# Recognizing the HSR domain of interferon-induced protein 75

The HSR domain of Mus caroli interferon-induced protein 75 presents a helical surface where arginines lie among leucines and phenylalanines. An antibody Fv must cover the nonpolar side chains while accommodating charges that are costly to remove from water.

Target sequence: MFTLTKALEKALLQHFIYMKVNIAYAINKSFPFFETLRDNSFITERMYKESLEACQNLVPLSKVVHNILTSLEQTFQPSVLLTLFSQVNLREYPSLVAIFRSFRNVGY

Starting Fv: VH: EVQLVQSGAEVKKPGSSVKVSCKASGYTFTDDENHWVRQAPGQGLEWIGEISPPYDTINYNQKFKDRATLTVDKSTSTAYMELSSLRSEDTAVYYCAREDFGGDSFFDIDIWGQGTLVTVSS VL: DIQMTQSPSSVSASVGDRVTITCKASQGEFNFLAWYQQKPGKSPKLLIYADDTRESGVPSRFSDSGSGTDFTLTISSLQPEDFATYFCQQSFRIPITFGGGTKVEIK

Predicted structure:
């Protein structure tokens, strides 16, 4: 078992912040973005429900997603990237593929 | 039908350069990423770099950054790898390979060229 | 760089044997590992990608398991055509890195 270096964790966070808007535009439907985050405990049940309500009340999806990403930034754990760029998300949000590849050389 | 066909074997002197070509067919060349990997005799696989026509990006293994140059010619669906300042330890089979980008298969290098033997000897 | 430590370096086995090859990554931040077969004088052939998906035409006797840093390729019943060298590969981070290889020899 091993962990990421602190330098790499910092670089991943900075790149995540840089890419937040691009990620938000890639999430063009609500399912399963919010569900994968909730099911892996990266957002609370309250955050999940509030996000779905905002979408039902016609708040733009990209803004709701960006707010969630900003919350993830505040509590950033690099493991969230495994959920964000999971197989299901990459299939359901093809625009995420290019963003995921940009993480490939972070800290290199 | 999908295939990568590489240029023929080369014998080179130390200090010279080699340029290996890799012609793609049976798929849309500009949709996928091209990798270069080498294998010294009896050794494992070593990644040289990647060139991505969809994003116009090139990434090199730091070991080769000062000596390797990857290019593509989109009009002929051909990738090129040039390695300069050749040494005897650069003797290897050089492979081009395709990473299937954007489909259901992520990060799979699924199509490999036949390999090009480059022999560096004095 | 992510180092891929593969073991054993070689194995001798009989037709019908179960063969297990392990691969350990120096960092555990991804679920995307690929396995390749390479026969003498040939280019590598993809067997399994995305940590659990067999490439089209690959026999079901090939499977993998594991997560985090520890991954295993299993050949459940070794066949004569399975004589080859096998490599693992990660591509989550550049430089893309391969295991050192495991040569499977049929007795």
């Amino acid at each position: 078992m091993f962990t990421l270096t602190k330098a790499l964790e910092k670089a991943l966070l900075q790149h995540f912040i840089y890419m937040k808007v691009n990620i938000a535009y890639a999430i063009n439907k609500s399912f399963p973005f919010f569900e994968t985050l909730r099911d892996n405990s990266f957002i609370t049940e309250r955050m999940y429900k509030e996000s779905l309500e905002a979408c039902q009340n016609l708040v733009p999806l990209s803004k709701v997603v960006h707010n969630i990403l900003t919350s993830l930034e505040q509590t950033f754990q690099p493991s969230v990237l495994l959920t964000l760029f999971s197989q299901v998300n990459l299939r359901e949000y093809p625009s995420l593929v290019a963003i995921f590849r940009s993480f490939r050389n972070v800290g290199y | 039908e999908v295939q990568l066909v590489q240029s023929g074997a080369e014998v080179k002197k130390p200090g010279s350069s080699v340029k290996v070509s890799c012609k793609a067919s049976g798929y849309t060349f500009t949709d996928d990423e091209n990798h270069w990997v080498r294998q010294a005799p009896g050794q494992g696989l070593e990644w040289i770099g990647e060139i991505s026509p969809p994003y116009d990006t090139i990434n090199y293994n730091q070991k080769f950054k000062d000596r390797a140059t990857l290019t593509v010619d989109k009009s002929t669906s051909t990738a090129y790898m040039e390695l300069s300042s050749l040494r005897s330890e650069d003797t290897a089979v050089y492979y081009c390979a395709r990473e299937d980008f954007g489909g259901d298969s992520f990060f799979d290098i699924d199509i490999w060229g036949q390999g090009t033997l480059v022999t560096v000897s004095s | 760089d992510i180092q891929m430590t593969q073991s054993p370096s070689s194995v001798s086995a009989s037709v019908g044997d179960r063969v297990t090859i392990t691969c350990k990554a120096s960092q555990g931040e991804f679920n995307f590992l690929a396995w390749y077969q390479q026969k003498p004088g040939k280019s590598p052939k993809l067997l399994i990608y995305a940590d659990d998906t067999r490439e089209s035409g690959v026999p079901s006797r090939f499977s993998d398991s594991g997560s985090g840093t520890d991954f295993t390729l299993t050949i459940s019943s070794l066949q004569p055509e399975d004589f080859a060298t096998y490599f693992c590969q990660q591509s989550f981070r550049i430089p893309i890195t391969f295991g050192g290889g495991t040569k499977v020899e049929i007795k």

All structures and outcomes here came from computational prediction, not from an assay. Numbering is sequential along each chain. Antibody residues are marked heavy or light, and all others belong to the target. The parent is the best design so far.

## Heavy Glu33Phe + Phe107Leu

Heavy Glu33 formed a salt bridge with Arg101, while heavy Phe107 lay against Phe100 and Arg101. Following both substitutions, predicted binding was essentially unaltered, and the parent stayed. Heavy Phe33 rested on Arg101 and heavy Leu107 on Leu90 and Phe100, so new packing may have offset the lost ion pair.

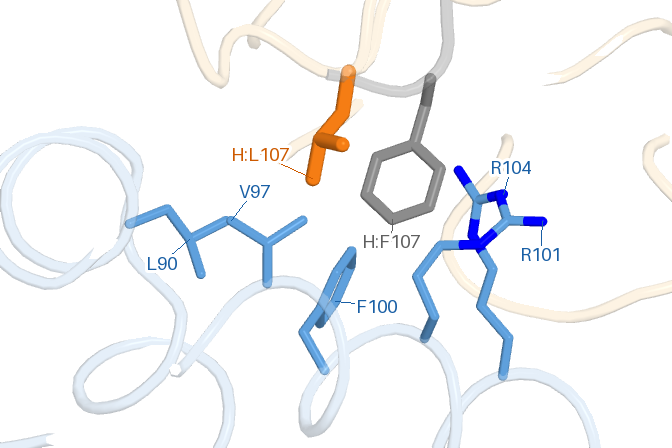
Heavy Phe107Leu near target Leu90, Phe100 and Arg101, with the old side chain gray, the new orange and the target blue. Only one of the repeated predictions is pictured each time, with dashes for its possible hydrogen bonds; the discussion ignores those that don't recur across predictions.

## Heavy Phe101Glu + Phe107Asp

These CDR-H3 rings together covered Val97, Phe100 and Arg101. Both became acids, and the modelled grip loosened. The discarded variant could not be placed reliably, but burying charge against nonpolar residues was a plausible cost.

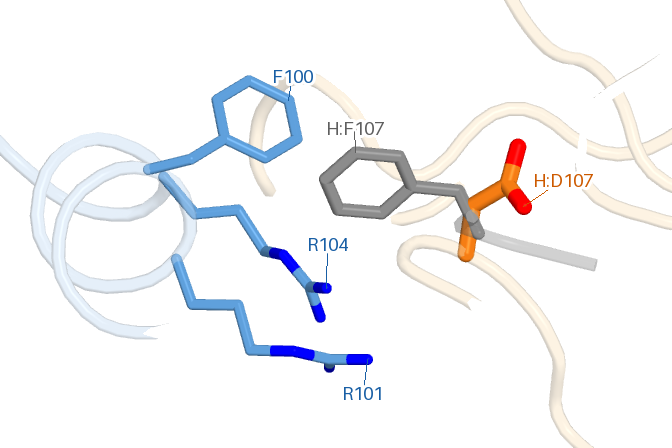
Heavy Phe107Asp with target Phe100, Arg101 and Arg104.

## Heavy Asp104Glu + light Gln27Phe + Ala50Gln + Ile94Ser

Light Ile94 touched Arg104, Asn105 and Tyr108 and shared a backbone hydrogen bond with Arg104. The other three residues only grazed the target. So substituted, the Fv was predicted to bind less readily and was dropped. Its position was uncertain, leaving no contacts to explain the decline.

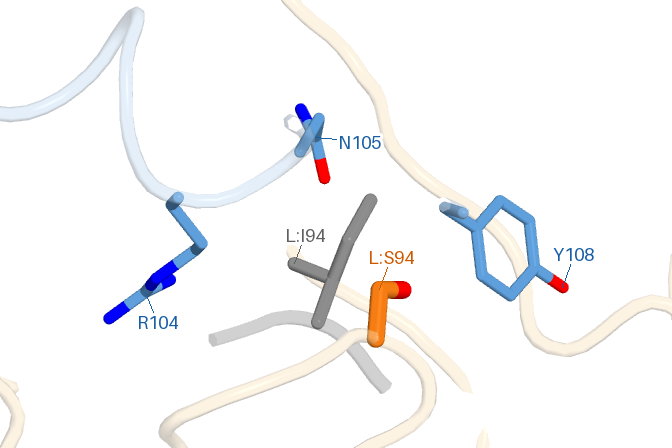
Light Ile94Ser with target Arg104, Asn105 and Tyr108.

## Light Arg93Ile + Ile94Leu

In CDR-L3, beside light Ile94, light Arg93 hydrogen-bonded to the backbone of Phe103, Arg104 and Val106. Following these substitutions, computed binding was about the same, and the parent remained. Those bonds disappeared, but light Leu94 preserved the backbone link to Arg104, and light Gln27 engaged Thr5 and Leu8, perhaps compensating.

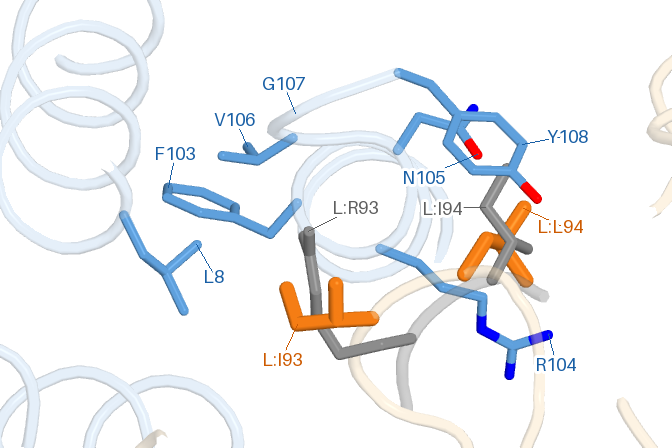
Light Arg93Ile + Ile94Leu with target Phe103, Arg104, Val106 and Tyr108.

## Heavy Asn59Tyr + light Phe92Asp

Heavy Asn59 brushed Asn105, and light Phe92 leaned on Phe100. They became tyrosine and aspartate, leaving the predicted grip much as it was and the parent in place. Heavy Tyr59 covered Asn105 and Tyr108, possibly balancing the packing lost at Phe100.

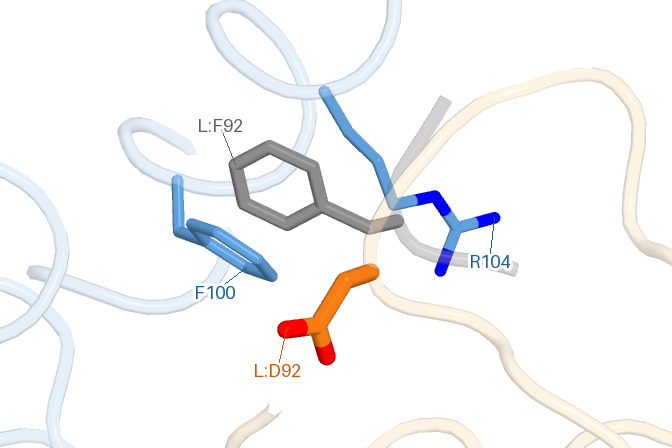
Light Phe92Asp with target Phe100 and Arg104.

## Heavy Phe106Leu + Phe107Leu

Heavy Phe106 touched Leu90, Arg91 and Val97, and heavy Phe107 touched Phe100 and Arg101. Bearing two leucines, the Fv was predicted to bind slightly more readily and became the parent. Heavy Leu106 kept the Arg91 contact, while heavy Leu107 met Leu90, Val97 and Phe100, a nonpolar cluster that its branched shape may have suited.

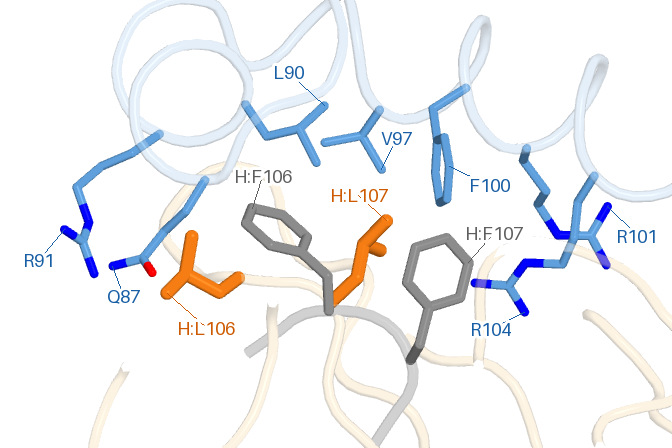
Heavy Phe106Leu + Phe107Leu with target Leu90, Arg91, Val97 and Phe100.

## Heavy Glu33Phe + Phe101Ile + light Phe32Tyr + Ile94Leu

Heavy Glu33 and heavy Phe101 both engaged Arg101, light Phe32 touched Phe100, and light Ile94 lay along Arg104. Following the four substitutions, predicted binding was reduced, and none was kept. Light Tyr32 hydrogen-bonded to the backbone of Phe85, Ser86 and Gln87, but Arg101 lost its salt bridge and Phe100 its contact with light Phe92. These losses may have outweighed the new bonds.

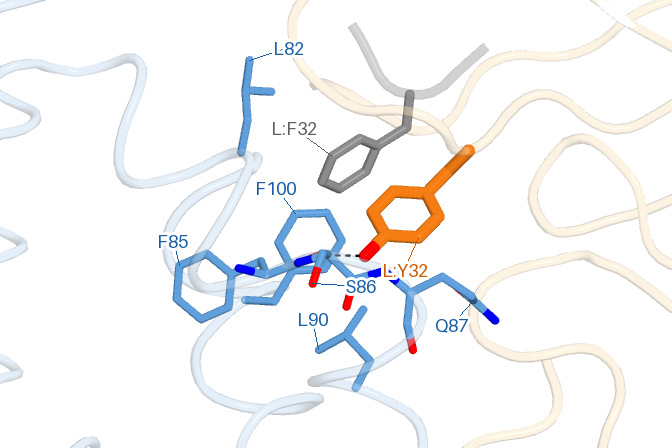
Light Phe32Tyr with target Phe85, Ser86, Gln87 and Phe100.

## Heavy Phe101Gln + Leu107Met + light Asp51Asn + Thr53Gln

The two heavy residues covered Leu90, Val97, Phe100 and Arg101. In CDR-L2, light Thr53 skimmed Gln87 and light Asp51 had no stable partner. All four were replaced, and the computed grip hardly changed, so the parent stood. Heavy Gln101 made little contact, and heavy Met107 met Phe100, Arg101 and Arg104. A hydrogen bond from light Gln53 to Gln87 perhaps helped offset lost packing.

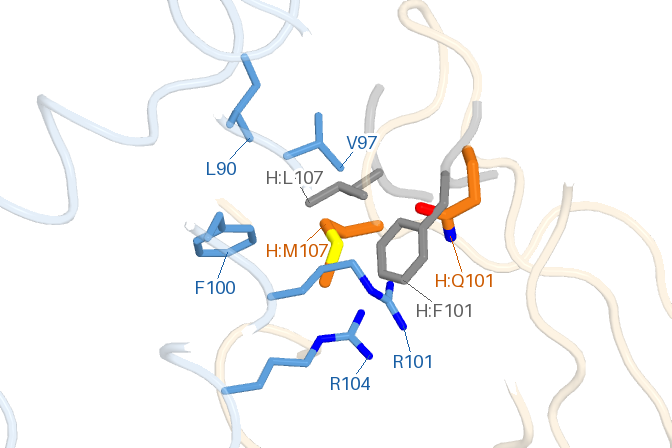
Heavy Phe101Gln + Leu107Met with target Val97, Phe100, Arg101 and Arg104.

## Heavy Glu33Phe + light Ser91Asp

Heavy Glu33 paired with Arg101, and the backbone of light Ser91 hydrogen-bonded to Arg104. With both replaced, the modelled Fv probably bound less readily and was set aside. Light Asp91 gained a salt bridge to Arg104 while heavy Phe33 merely rested on Arg101, suggesting that one ion pair did not make up for the other.

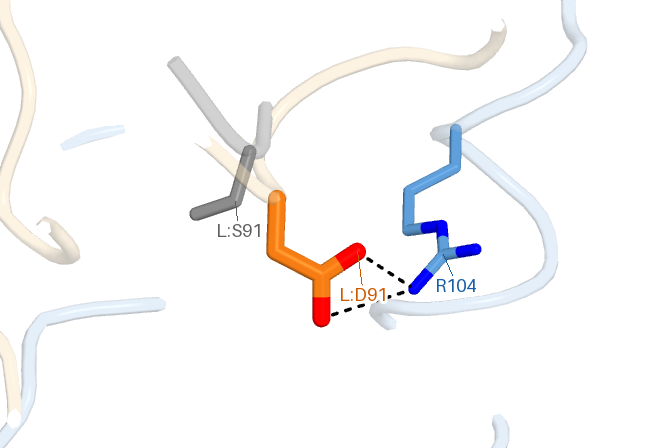
Light Ser91Asp with target Arg104.

## Light Phe30Leu + Asn31Thr + Ser91Asp + Arg93Ile

In CDR-L1, light Phe30 touched Leu82, which light Asn31 only grazed. Light Ser91 and light Arg93 hydrogen-bonded to Arg104 and Val106, respectively. Following these substitutions, predicted binding was greatly enhanced, and the variant became the parent.

Light Leu30 nestled among Leu4, Leu12, Leu81 and Leu82, while light Thr31 stayed peripheral. Light Asp91 took over the salt bridge from heavy Glu99 to Arg104, light Ile93 lay against that arginine, and light Phe92 reached Phe85. Better nonpolar fit and charge pairing may both have contributed, although no substitution was tested alone.

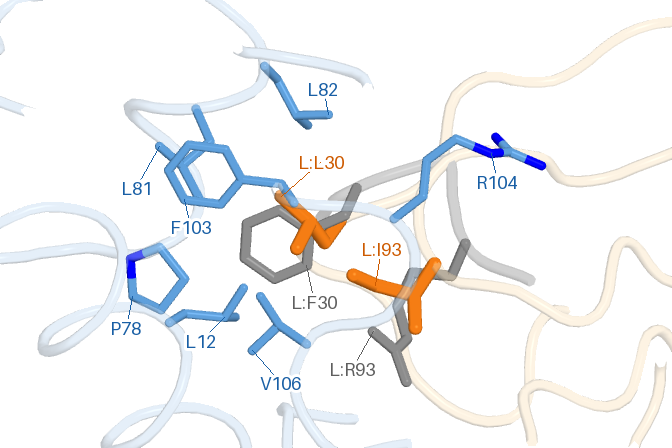
Light Phe30Leu + Arg93Ile with target Leu12, Leu81, Leu82 and Arg104.

## Heavy Glu33Phe + light Ile94Leu

Heavy Glu33 still paired with Arg101, and light Ile94 touched Arg104, Asn105 and Tyr108. Both were altered, and the predicted grip loosened, so the parent was retained. Light Leu94 no longer covered Asn105. Arg101 touched heavy Phe33 but lost that salt bridge and its packing with heavy Tyr55 and heavy Phe101, plausibly the greater cost.

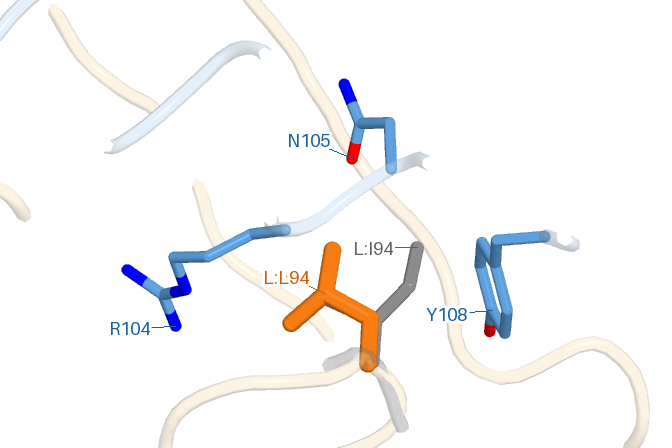
Light Ile94Leu with target Arg104, Asn105 and Tyr108.

## Heavy Leu107Tyr + light Gln27Val + Phe92Met + Ile93Met

Light Phe92 now spanned Leu81, Leu82, Phe85 and Phe100. Heavy Leu107 touched Leu90 and Phe100, light Ile93 met Arg104, and light Gln27 skimmed the target's amino terminus. With all four exchanged, the Fv was predicted to bind far less readily and was rejected. Heavy Tyr107 and light Met93 preserved their predecessors' contacts, but light Met92 only brushed Arg104. Uncovering the nonpolar patch was the likeliest cause.

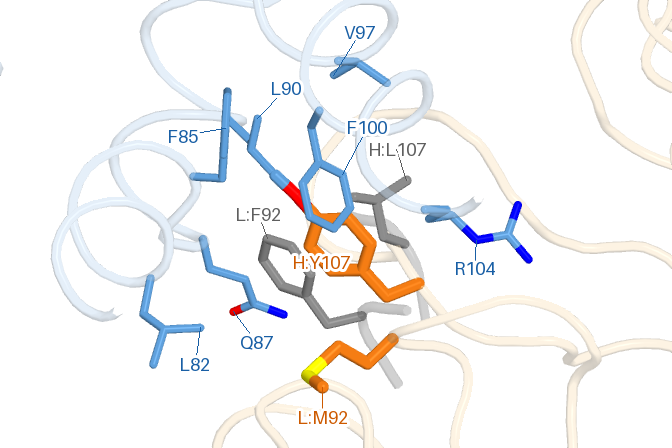
Heavy Leu107Tyr + light Phe92Met with target Leu82, Phe85, Leu90 and Phe100.

## Light Phe32Tyr + Ile94Trp

Light Phe32 sat against Leu82 and Phe100, and light Ile94 against Arg104, Asn105 and Tyr108. Following their enlargement, computed binding was reduced, and the parent stayed. Both kept those contacts, and light Tyr32 added hydrogen bonds to the target backbone. However, heavy Glu50 lost its salt bridge to Arg104 and light Phe92 left Phe85, suggesting that the added bulk disturbed nearby residues.

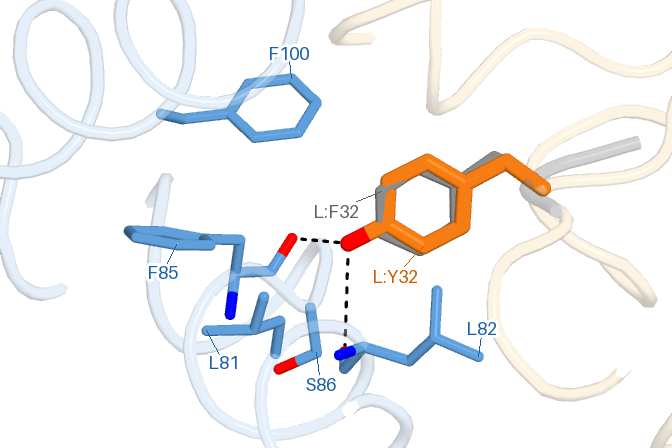
Light Phe32Tyr with target Leu82, Phe85 and Phe100.

## Heavy Leu106Tyr + light Ile94Leu

Heavy Leu106 touched Leu90 and Arg91 and bonded through its backbone to Gln87, while light Ile94 lay along Arg104, Asn105 and Tyr108. They became tyrosine and leucine, slightly tightening the predicted grip, and both were kept. Heavy Tyr106 traded Arg91 for Val97, light Leu94 released Asn105, and light Phe92 added packing with Phe103 and Arg104. Broader nonpolar coverage may explain the pair's small gain.

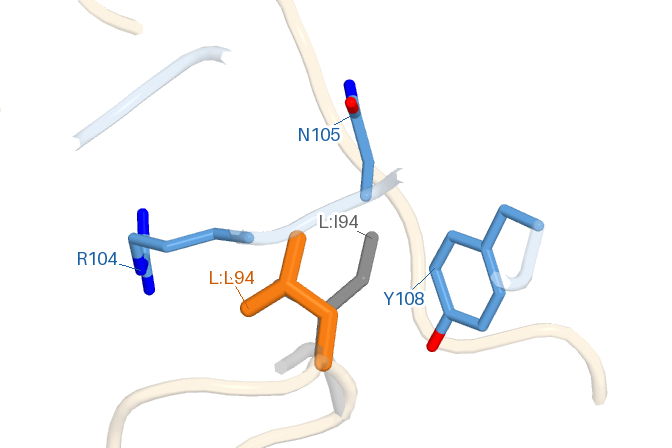
Light Ile94Leu with target Arg104, Asn105 and Tyr108.

## What the site asked of a binder

The best design carried heavy Phe106Tyr + Phe107Leu and light Phe30Leu + Asn31Thr + Ser91Asp + Arg93Ile + Ile94Leu. Its predicted binding was far better than the starting Fv's, and its interface was modelled with moderate confidence.

Final Fv: VH: EVQLVQSGAEVKKPGSSVKVSCKASGYTFTDDENHWVRQAPGQGLEWIGEISPPYDTINYNQKFKDRATLTVDKSTSTAYMELSSLRSEDTAVYYCAREDFGGDSYLDIDIWGQGTLVTVSS VL: DIQMTQSPSSVSASVGDRVTITCKASQGELTFLAWYQQKPGKSPKLLIYADDTRESGVPSRFSDSGSGTDFTLTISSLQPEDFATYFCQQDFILPITFGGGTKVEIK

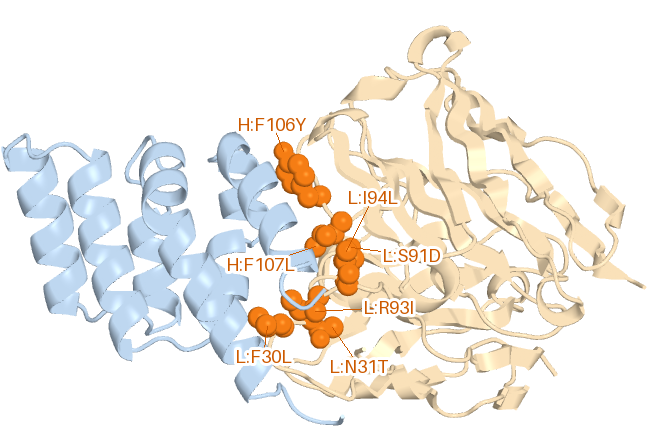
The final complex, with the target pale blue, the Fv pale orange and the substituted side chains as orange spheres.

Because substitutions came in groups, preferences at single positions remained inferences. The predictions favored acids facing the arginines: heavy Glu33 at Arg101, and heavy Glu50 with light Asp91 at Arg104. Around these they favored leucine at light 30 for the target's leucine cluster, phenylalanine at light 32 and 92 over Leu82 and Phe100, and heavy Tyr106 with heavy Leu107 across Leu90, Val97 and Phe100. At light 94, either leucine or isoleucine covered Tyr108 and kept the backbone bond to Arg104.

The predictions generally disfavored removing the acid at heavy 33, placing acids at both heavy 101 and 107, or giving up light Phe92 once it spanned the nonpolar patch. Variants with tyrosine at light 32, or serine or tryptophan at light 94, also fared worse. Extra hydrogen bonds did not reliably repay lost packing or ion pairs.